Biochemist: The target is a STAS/SEC14 domain-containing protein from Cytophagales: MPHTLINSFGKPYLITEWDEANQWLYNRWMGLLSTENVIQGAVEGLNLMQQTGATAILNDNREVTGSWNQANEYLAQEWMPRAVALGLRRFAHVLAPGIFAQMSAEQLHVHVGSQFEMQLFNDLDTARQWLQAARLATSA

The starting binder is an antibody Fv: VH: QVQLVQSGAEVKKPGASVKVSCKAFGYISTSLSLHWVRQAPGQGLEWVGWIIPGVGVINYAQKFQGRVTMTRDTSISTAYMELSRLRSDDTAVYYCARPDPKNKHAEIWGQGTMVTVSS VL: DIQMTQSPSSVSASVGDRVTIACRASESIIKLVNWYQQRPGKAPQLLIYAASNLQSGVPSRFSGSGSGTDFTLTINSLQPEDFATYYCQQDLSFPYTFGGGTKLEIK

The predicted pose of the binder on its target:
Amino acid sequence: MPHTLINSFGKPYLITEWDEANQWLYNRWMGLLSTENVIQGAVEGLNLMQQTGATAILNDNREVTGSWNQANEYLAQEWMPRAVALGLRRFAHVLAPGIFAQMSAEQLHVHVGSQFEMQLFNDLDTARQWLQAARLATSA
Amino acid sequence: QVQLVQSGAEVKKPGASVKVSCKAFGYISTSLSLHWVRQAPGQGLEWVGWIIPGVGVINYAQKFQGRVTMTRDTSISTAYMELSRLRSDDTAVYYCARPDPKNKHAEIWGQGTMVTVSS
Amino acid sequence: DIQMTQSPSSVSASVGDRVTIACRASESIIKLVNWYQQRPGKAPQLLIYAASNLQSGVPSRFSGSGSGTDFTLTINSLQPEDFATYYCQQDLSFPYTFGGGTKLEIK
Repeated sequence: MPHTLINSFGKPYLITEWDEANQWLYNRWMGLLSTENVIQGAVEGLNLMQQTGATAILNDNREVTGSWNQANEYLAQEWMPRAVALGLRRFAHVLAPGIFAQMSAEQLHVHVGSQFEMQLFNDLDTARQWLQAARLATSA
Repeated sequence: QVQLVQSGAEVKKPGASVKVSCKAFGYISTSLSLHWVRQAPGQGLEWVGWIIPGVGVINYAQKFQGRVTMTRDTSISTAYMELSRLRSDDTAVYYCARPDPKNKHAEIWGQGTMVTVSS
Repeated sequence: DIQMTQSPSSVSASVGDRVTIACRASESIIKLVNWYQQRPGKAPQLLIYAASNLQSGVPSRFSGSGSGTDFTLTINSLQPEDFATYYCQQDLSFPYTFGGGTKLEIK
């Protein structure tokens, strides 16, 4: 069942769910995200990883606007080590259309280093294909 | 170079409240967590909760839910922990601690604040 | 809550000895265990994170191992400055919890 996070204005900013068929967490982010929104959504992602055993995340930012770069310090220093410890191997990020959201994702990608595989995509289908191909390679 | 300096020791009666402060020097990051941990005399460590000061994301241990309030004043780089309806078993040293933003996995701890609850 | 059971509660050893401290979690915490050293009157200091990774500046005589529910801290060639109490701590889930501590005394 999807989990929906709502901002202080009563609007959804994250819908996150376990995709059991594909074995990944699907995160659909939307709107102008505050740093609080991103951190709360990231914490929920860790809870779901613990519950499901997920090793892959499909992070969909196509409906995101504006910069979220201020969250990157938390994501790099606190979230990434925990996600890795929980078994994260692959993080597919589908880019927002705006330059500031794209720059936020590029800064996140720099922080990943070799901790896990992160790739940036312009569309959801290509991101799905990448995650599916990587899963088959590790299962063989 | 980064230091967390806590407020001084407090002596309180049962039923009162205490507010402990934790001020950061030499560095300001409001996007990382700050944790509160206590230690009763001669006993082990107990996690109370955490706050991300710049955004106010908070998580309390269930044991303290309803009695603890964590707040901050980012203009003076200070976090606070308030514990209400004090009991004698709340007597402990209270520590604040946070990640070091310049050294991944490193932690910075305050010196501790002794809170004594006695009749 | 995840309970962390630590043993022994105290140990007395000589300089140069090898000391092993055990920590058991009430359920699997994968490798999400930290080890802290606390000297009398001082705040705790992180020694090891994620079961086996030494914090910067920690001497190589300290090591950690384990996964799942069973973890150990080992001090090879005990030194006089290692007098302290040692705690394990899980950080998989809230509330984060600590073991009861192991007081290391040198004979």

Where do they meet?

Structural biologist: On a mostly helical surface. The heavy chain (HC) covers target I39, Y74 and the acidic E36, E73 and E78, while the light chain (LC) meets target Q50, R82, A85 and L86. Numbering is sequential along each chain, with no antibody scheme. All structures and binding changes here come from a model's prediction of each variant's interface, not from measurement.

Biochemist: Each step edits the template, the best design so far. What about HC S29R, at a serine that hydrogen-bonds to target E73?

Structural biologist: It gives a large predicted loss. The variant has no reliable placement on the target. Arginine could pair with glutamate, but its bulk may not suit this template.

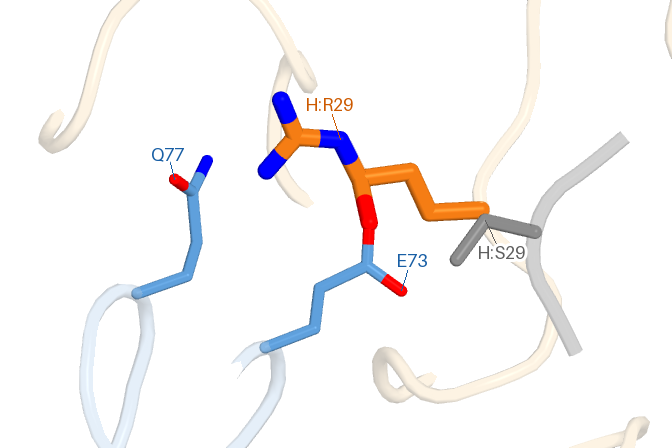
HC S29R beside target E73 and Q77, with the old side chain gray, the new one orange and target residues blue. In every panel, a dashed line is a polar contact in that particular model; a bond that most other predictions lack is treated as absent in the text.

Biochemist: HC H105A removes a ring that rests against target P81. What happens?

Structural biologist: The edit is predicted to be tolerated, with no clear gain, so the template stays. Alanine makes no lasting contact, and HC P99 and K104 lose theirs. New contacts from HC S31 to target E73 and the LC L92 backbone to target R82 may compensate.

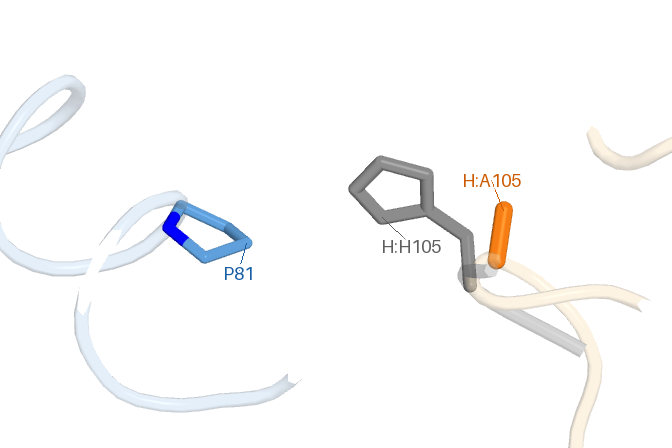
HC H105A beside target P81.

Biochemist: And HC P99L, where proline lies against target E78?

Structural biologist: Predicted affinity decreases. The new contacts are uncertain, but proline's rigid ring may help shape the third HC binding loop.

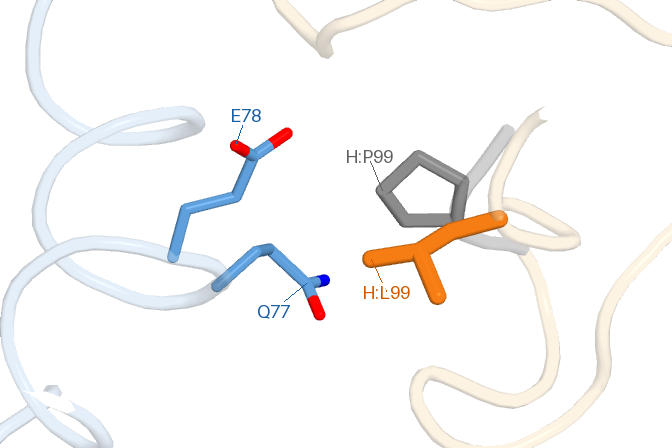
HC P99L with target Q77 and E78.

Biochemist: Next come HC S29D, HC L32I and LC Y96H. The serine bonds to target E73, the leucine touches target E73, Q77 and E78, and the tyrosine lies against and hydrogen-bonds to target R82.

Structural biologist: Together they are computed to be strongly unfavorable, with no dependable pose. Aspartate may repel target E73, and the other edits may disturb the fit, but their effects cannot be separated.

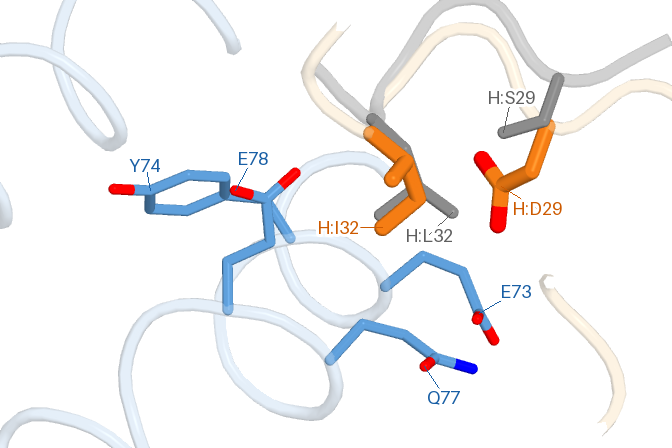
HC L32I and S29D with target E73, Y74, Q77 and E78.

Biochemist: What about HC L32V alone, at that same contact with target E73, Q77 and E78?

Structural biologist: It is expected to reduce affinity sharply. Its placement is unresolved, but valine is shorter and branches nearer the backbone, so leucine's shape probably matters.

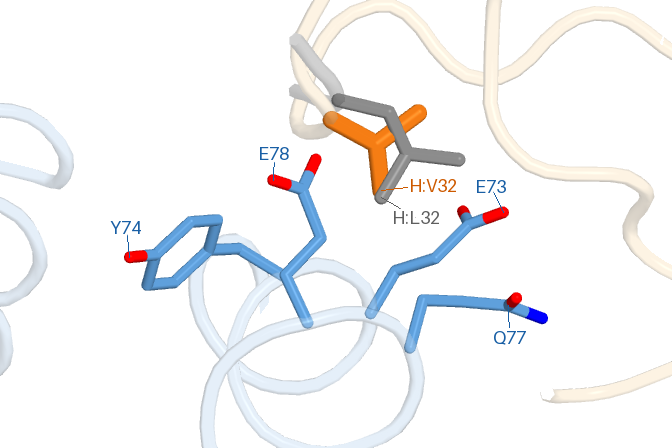
HC L32V near target E73, Y74, Q77 and E78.

Biochemist: HC G54N, HC I58T and LC A51V replace residues without stable target contacts. How do they fare?

Structural biologist: The combination brings a predicted loss. No trustworthy pose emerges, and contacts don't explain the result.

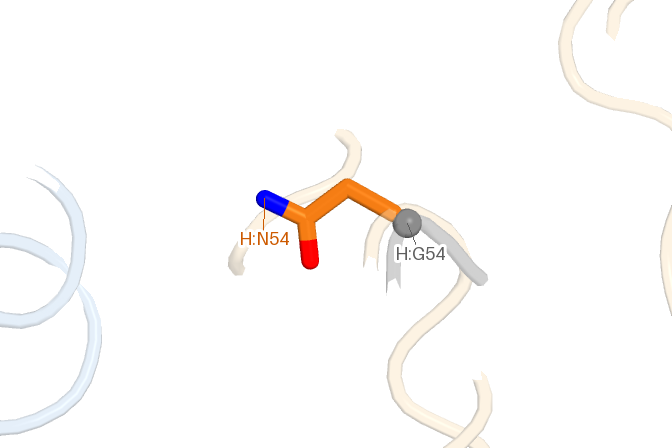
HC G54N, with no target residue close enough to draw.

Biochemist: Now HC S31W, HC P99Y and LC L32M. The serine grazes target I39, Q70, E73 and Y74, the proline meets target E78, and the leucine sits against target A85 and L86.

Structural biologist: This step is predicted to be damaging. The geometry is uncertain; two large aromatic side chains might crowd the interface, though no single edit can be blamed.

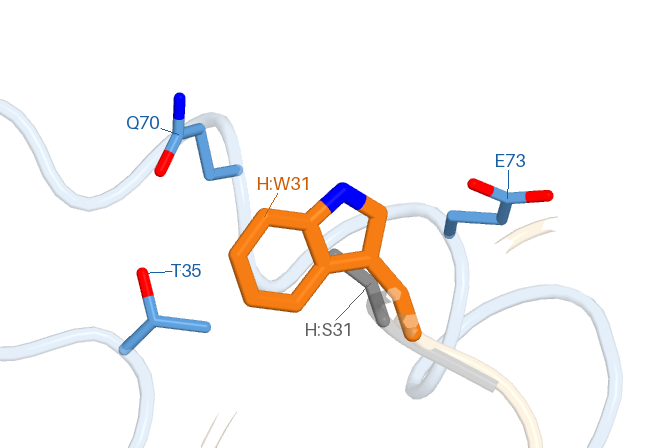
HC S31W with target T35, Q70 and E73.

Biochemist: HC L32F puts a ring where leucine meets target E73, Q77 and E78. What follows?

Structural biologist: Predicted affinity decreases steeply, so the starting design remains the template. The ring cannot be placed with confidence. With both smaller and larger replacements disfavored, I infer that shape counts more than hydrophobicity alone.

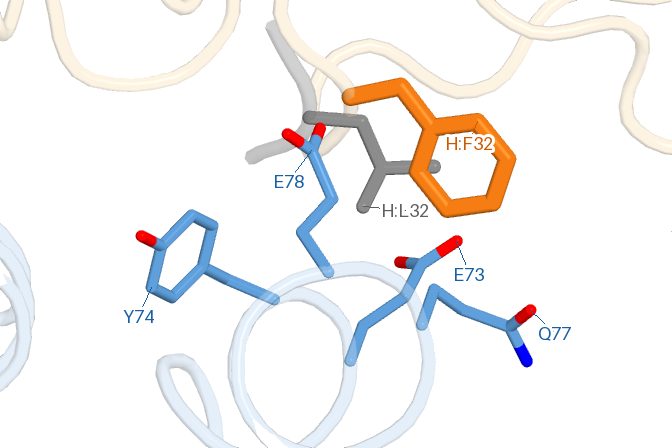
HC L32F beside target E73, Y74, Q77 and E78.

Biochemist: And LC F94P, where phenylalanine has no persistent target contact?

Structural biologist: That is a predicted gain, and it becomes the template. Proline makes no stable contact either. LC I30 now reaches target A85 and LC L32 reaches target R82, while HC P99, K104 and H105 lose contacts. The effect looks indirect, perhaps through stiffening of the third LC loop.

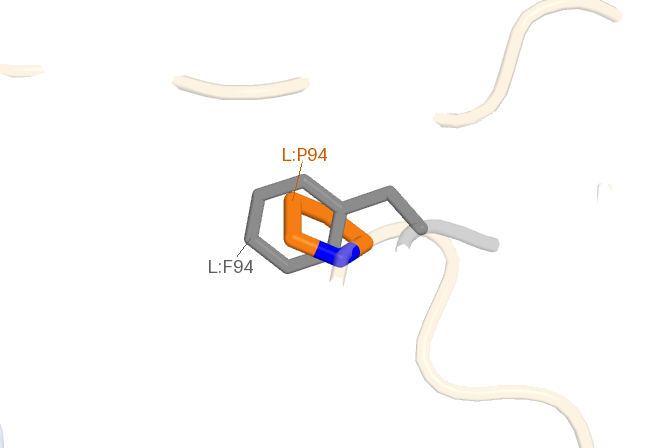
LC F94P, with no target residue near enough to show.

Biochemist: HC I52K replaces an isoleucine nestled against target I39 and Y74. What is the outcome?

Structural biologist: A large predicted loss. The pose is unreliable, but putting a charge against that hydrophobic patch is probably costly, because lysine must shed water to fit there.

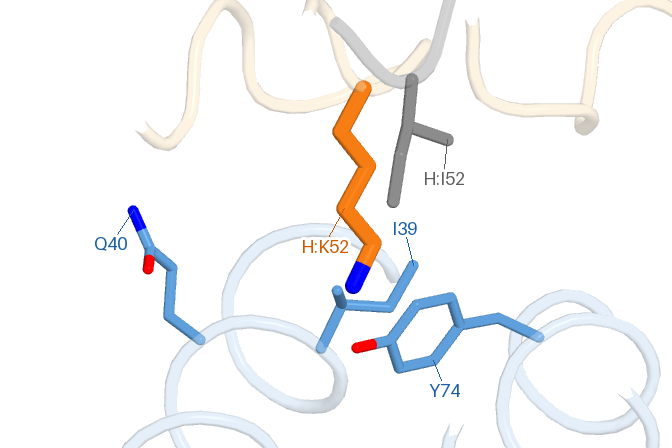
HC I52K laid onto the earlier design's pose, with target I39, Q40 and Y74.

Biochemist: Consider HC S29E, HC V55I and LC L92I. The old residues meet target E73, target T35 and E36, and target Q50 and L86, respectively.

Structural biologist: They are predicted to be severely damaging together, leaving the contacts undefined. Repulsion from target E73 is plausible, as with aspartate, but neither acidic edit appears alone.

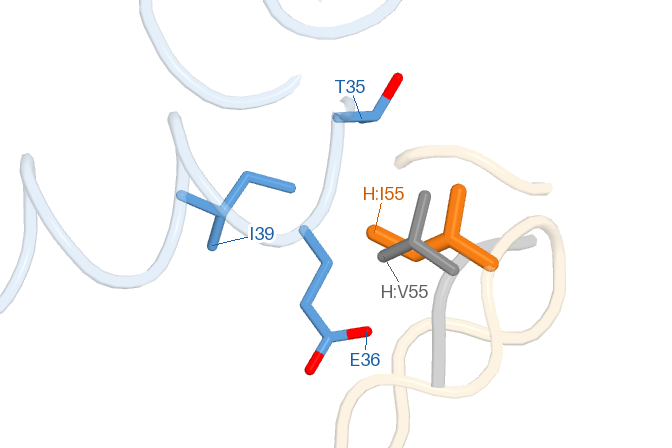
HC V55I with target T35, E36 and I39.

Biochemist: What of HC S33G, N103V and A106G? Only the serine has steady contacts, hydrogen-bonding to target E78 through both backbone and side chain.

Structural biologist: The set is expected to reduce affinity greatly. No pose is convincing. Losing the hydroxyl removes a partner for target E78, and two glycines may loosen the loops, but the causes remain entangled.

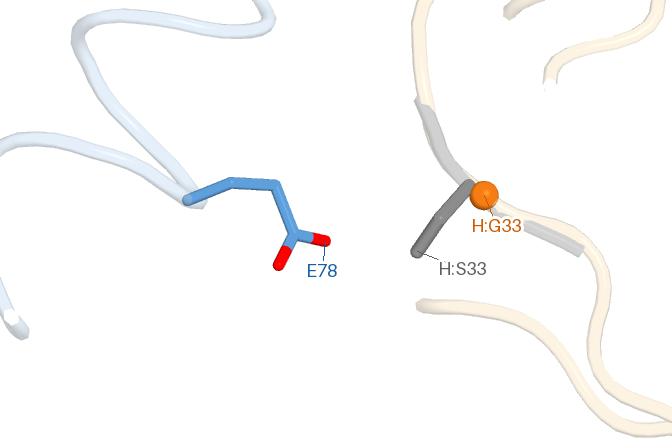
HC S33G beside target E78.

Biochemist: LC I29G removes a side chain with no stable target contact. How does that go?

Structural biologist: Predicted affinity increases greatly, making this the template. Glycine only brushes target Q50. Elsewhere, HC W50, P99 and K104 gain contacts with target Y74, E78 and P81, respectively, while HC V57 leaves target Q40 and LC I30 leaves target A85 and L86. A more flexible first LC loop may let both chains settle differently.

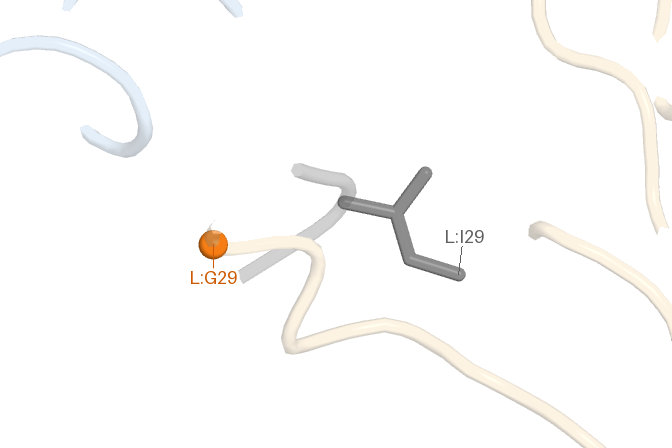
LC I29G, with the old binder laid onto the new pose and no target residue close enough to draw.

Biochemist: How does HC S29R fare on this template, where serine still hydrogen-bonds to target E73?

Structural biologist: Predicted affinity is essentially unchanged, so serine stays. Arginine lies against target E73 and forms a salt bridge with it. The LC S28 backbone gains a hydrogen bond to target Q50, and LC L92 loses contact with target N47. This template apparently accommodates bulk that the starting one does not, yet a salt bridge need not bring a net benefit.

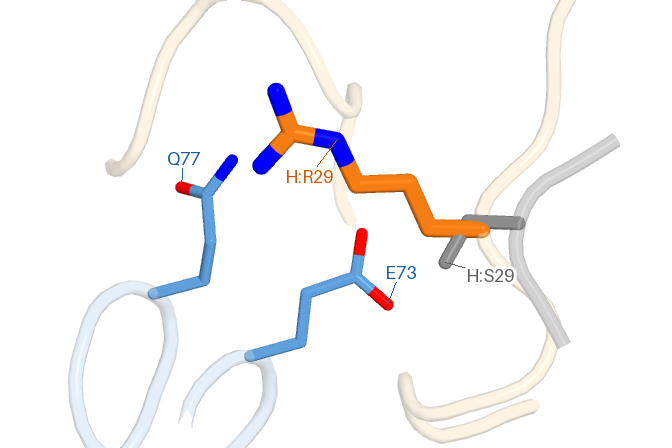
HC S29R with target E73 and Q77.

Biochemist: What about HC S31K, HC G56N and LC I30L? Here the serine touches target E73, the glycine has no lasting contact, and the isoleucine meets target Q50.

Structural biologist: The combination is computed to be favorable and is carried forward. Lysine keeps the contact with target E73 and adds a hydrogen bond to target Q70. Leucine retains target Q50, asparagine has no steady partner, and HC V57 gains target T35. A long, positive side chain plausibly suits this acidic edge, though its contribution is not isolated.

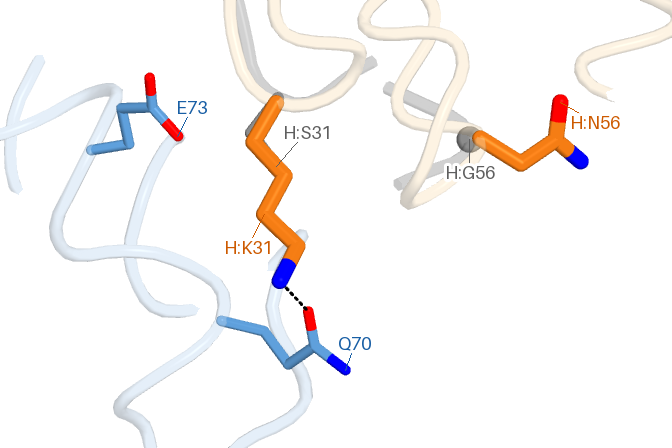
HC S31K and G56N with target Q70 and E73.

Biochemist: Which design is best overall?

Structural biologist: The one carrying HC S31K and G56N with LC I29G, I30L and F94P: VH: QVQLVQSGAEVKKPGASVKVSCKAFGYISTKLSLHWVRQAPGQGLEWVGWIIPGVNVINYAQKFQGRVTMTRDTSISTAYMELSRLRSDDTAVYYCARPDPKNKHAEIWGQGTMVTVSS VL: DIQMTQSPSSVSASVGDRVTIACRASESGLKLVNWYQQRPGKAPQLLIYAASNLQSGVPSRFSGSGSGTDFTLTINSLQPEDFATYYCQQDLSPPYTFGGGTKLEIK

Its interface is confidently modelled, with a large predicted gain over the start.

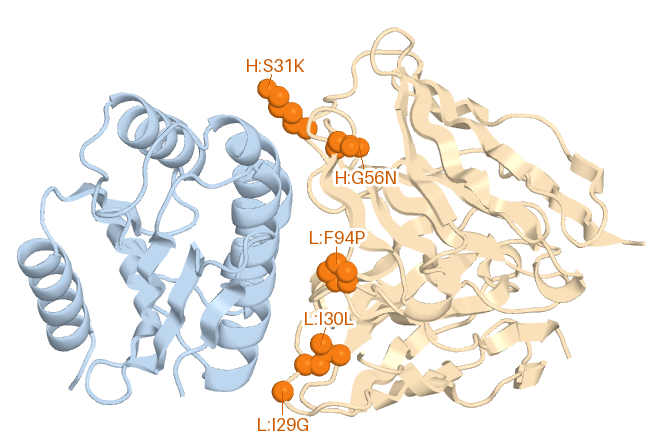
The whole final complex, with the target pale blue, the binder pale orange and side chains that differ from the start as orange spheres.

Biochemist: So what does this target want from a binder?

Structural biologist: The predictions favor hydrogen-bond donors along its acidic helix: HC S29 for target E73, HC S33 for target E78 and, less certainly, HC K31 for target Q70, with leucine at HC 32. They favor hydrophobic HC W50 and I52 over target I39 and Y74. In the best model, LC D91 pairs with target R82, LC L32 lies against target R82 and L86, and LC L30 and L92 meet target Q50. LC G29 and P94 are preferred despite little direct contact.

They argue against lysine at HC 52, valine or phenylalanine at HC 32, and leucine at HC 99. Acids at HC 29 and glycine at HC 33 are also suspect, though only from combined edits.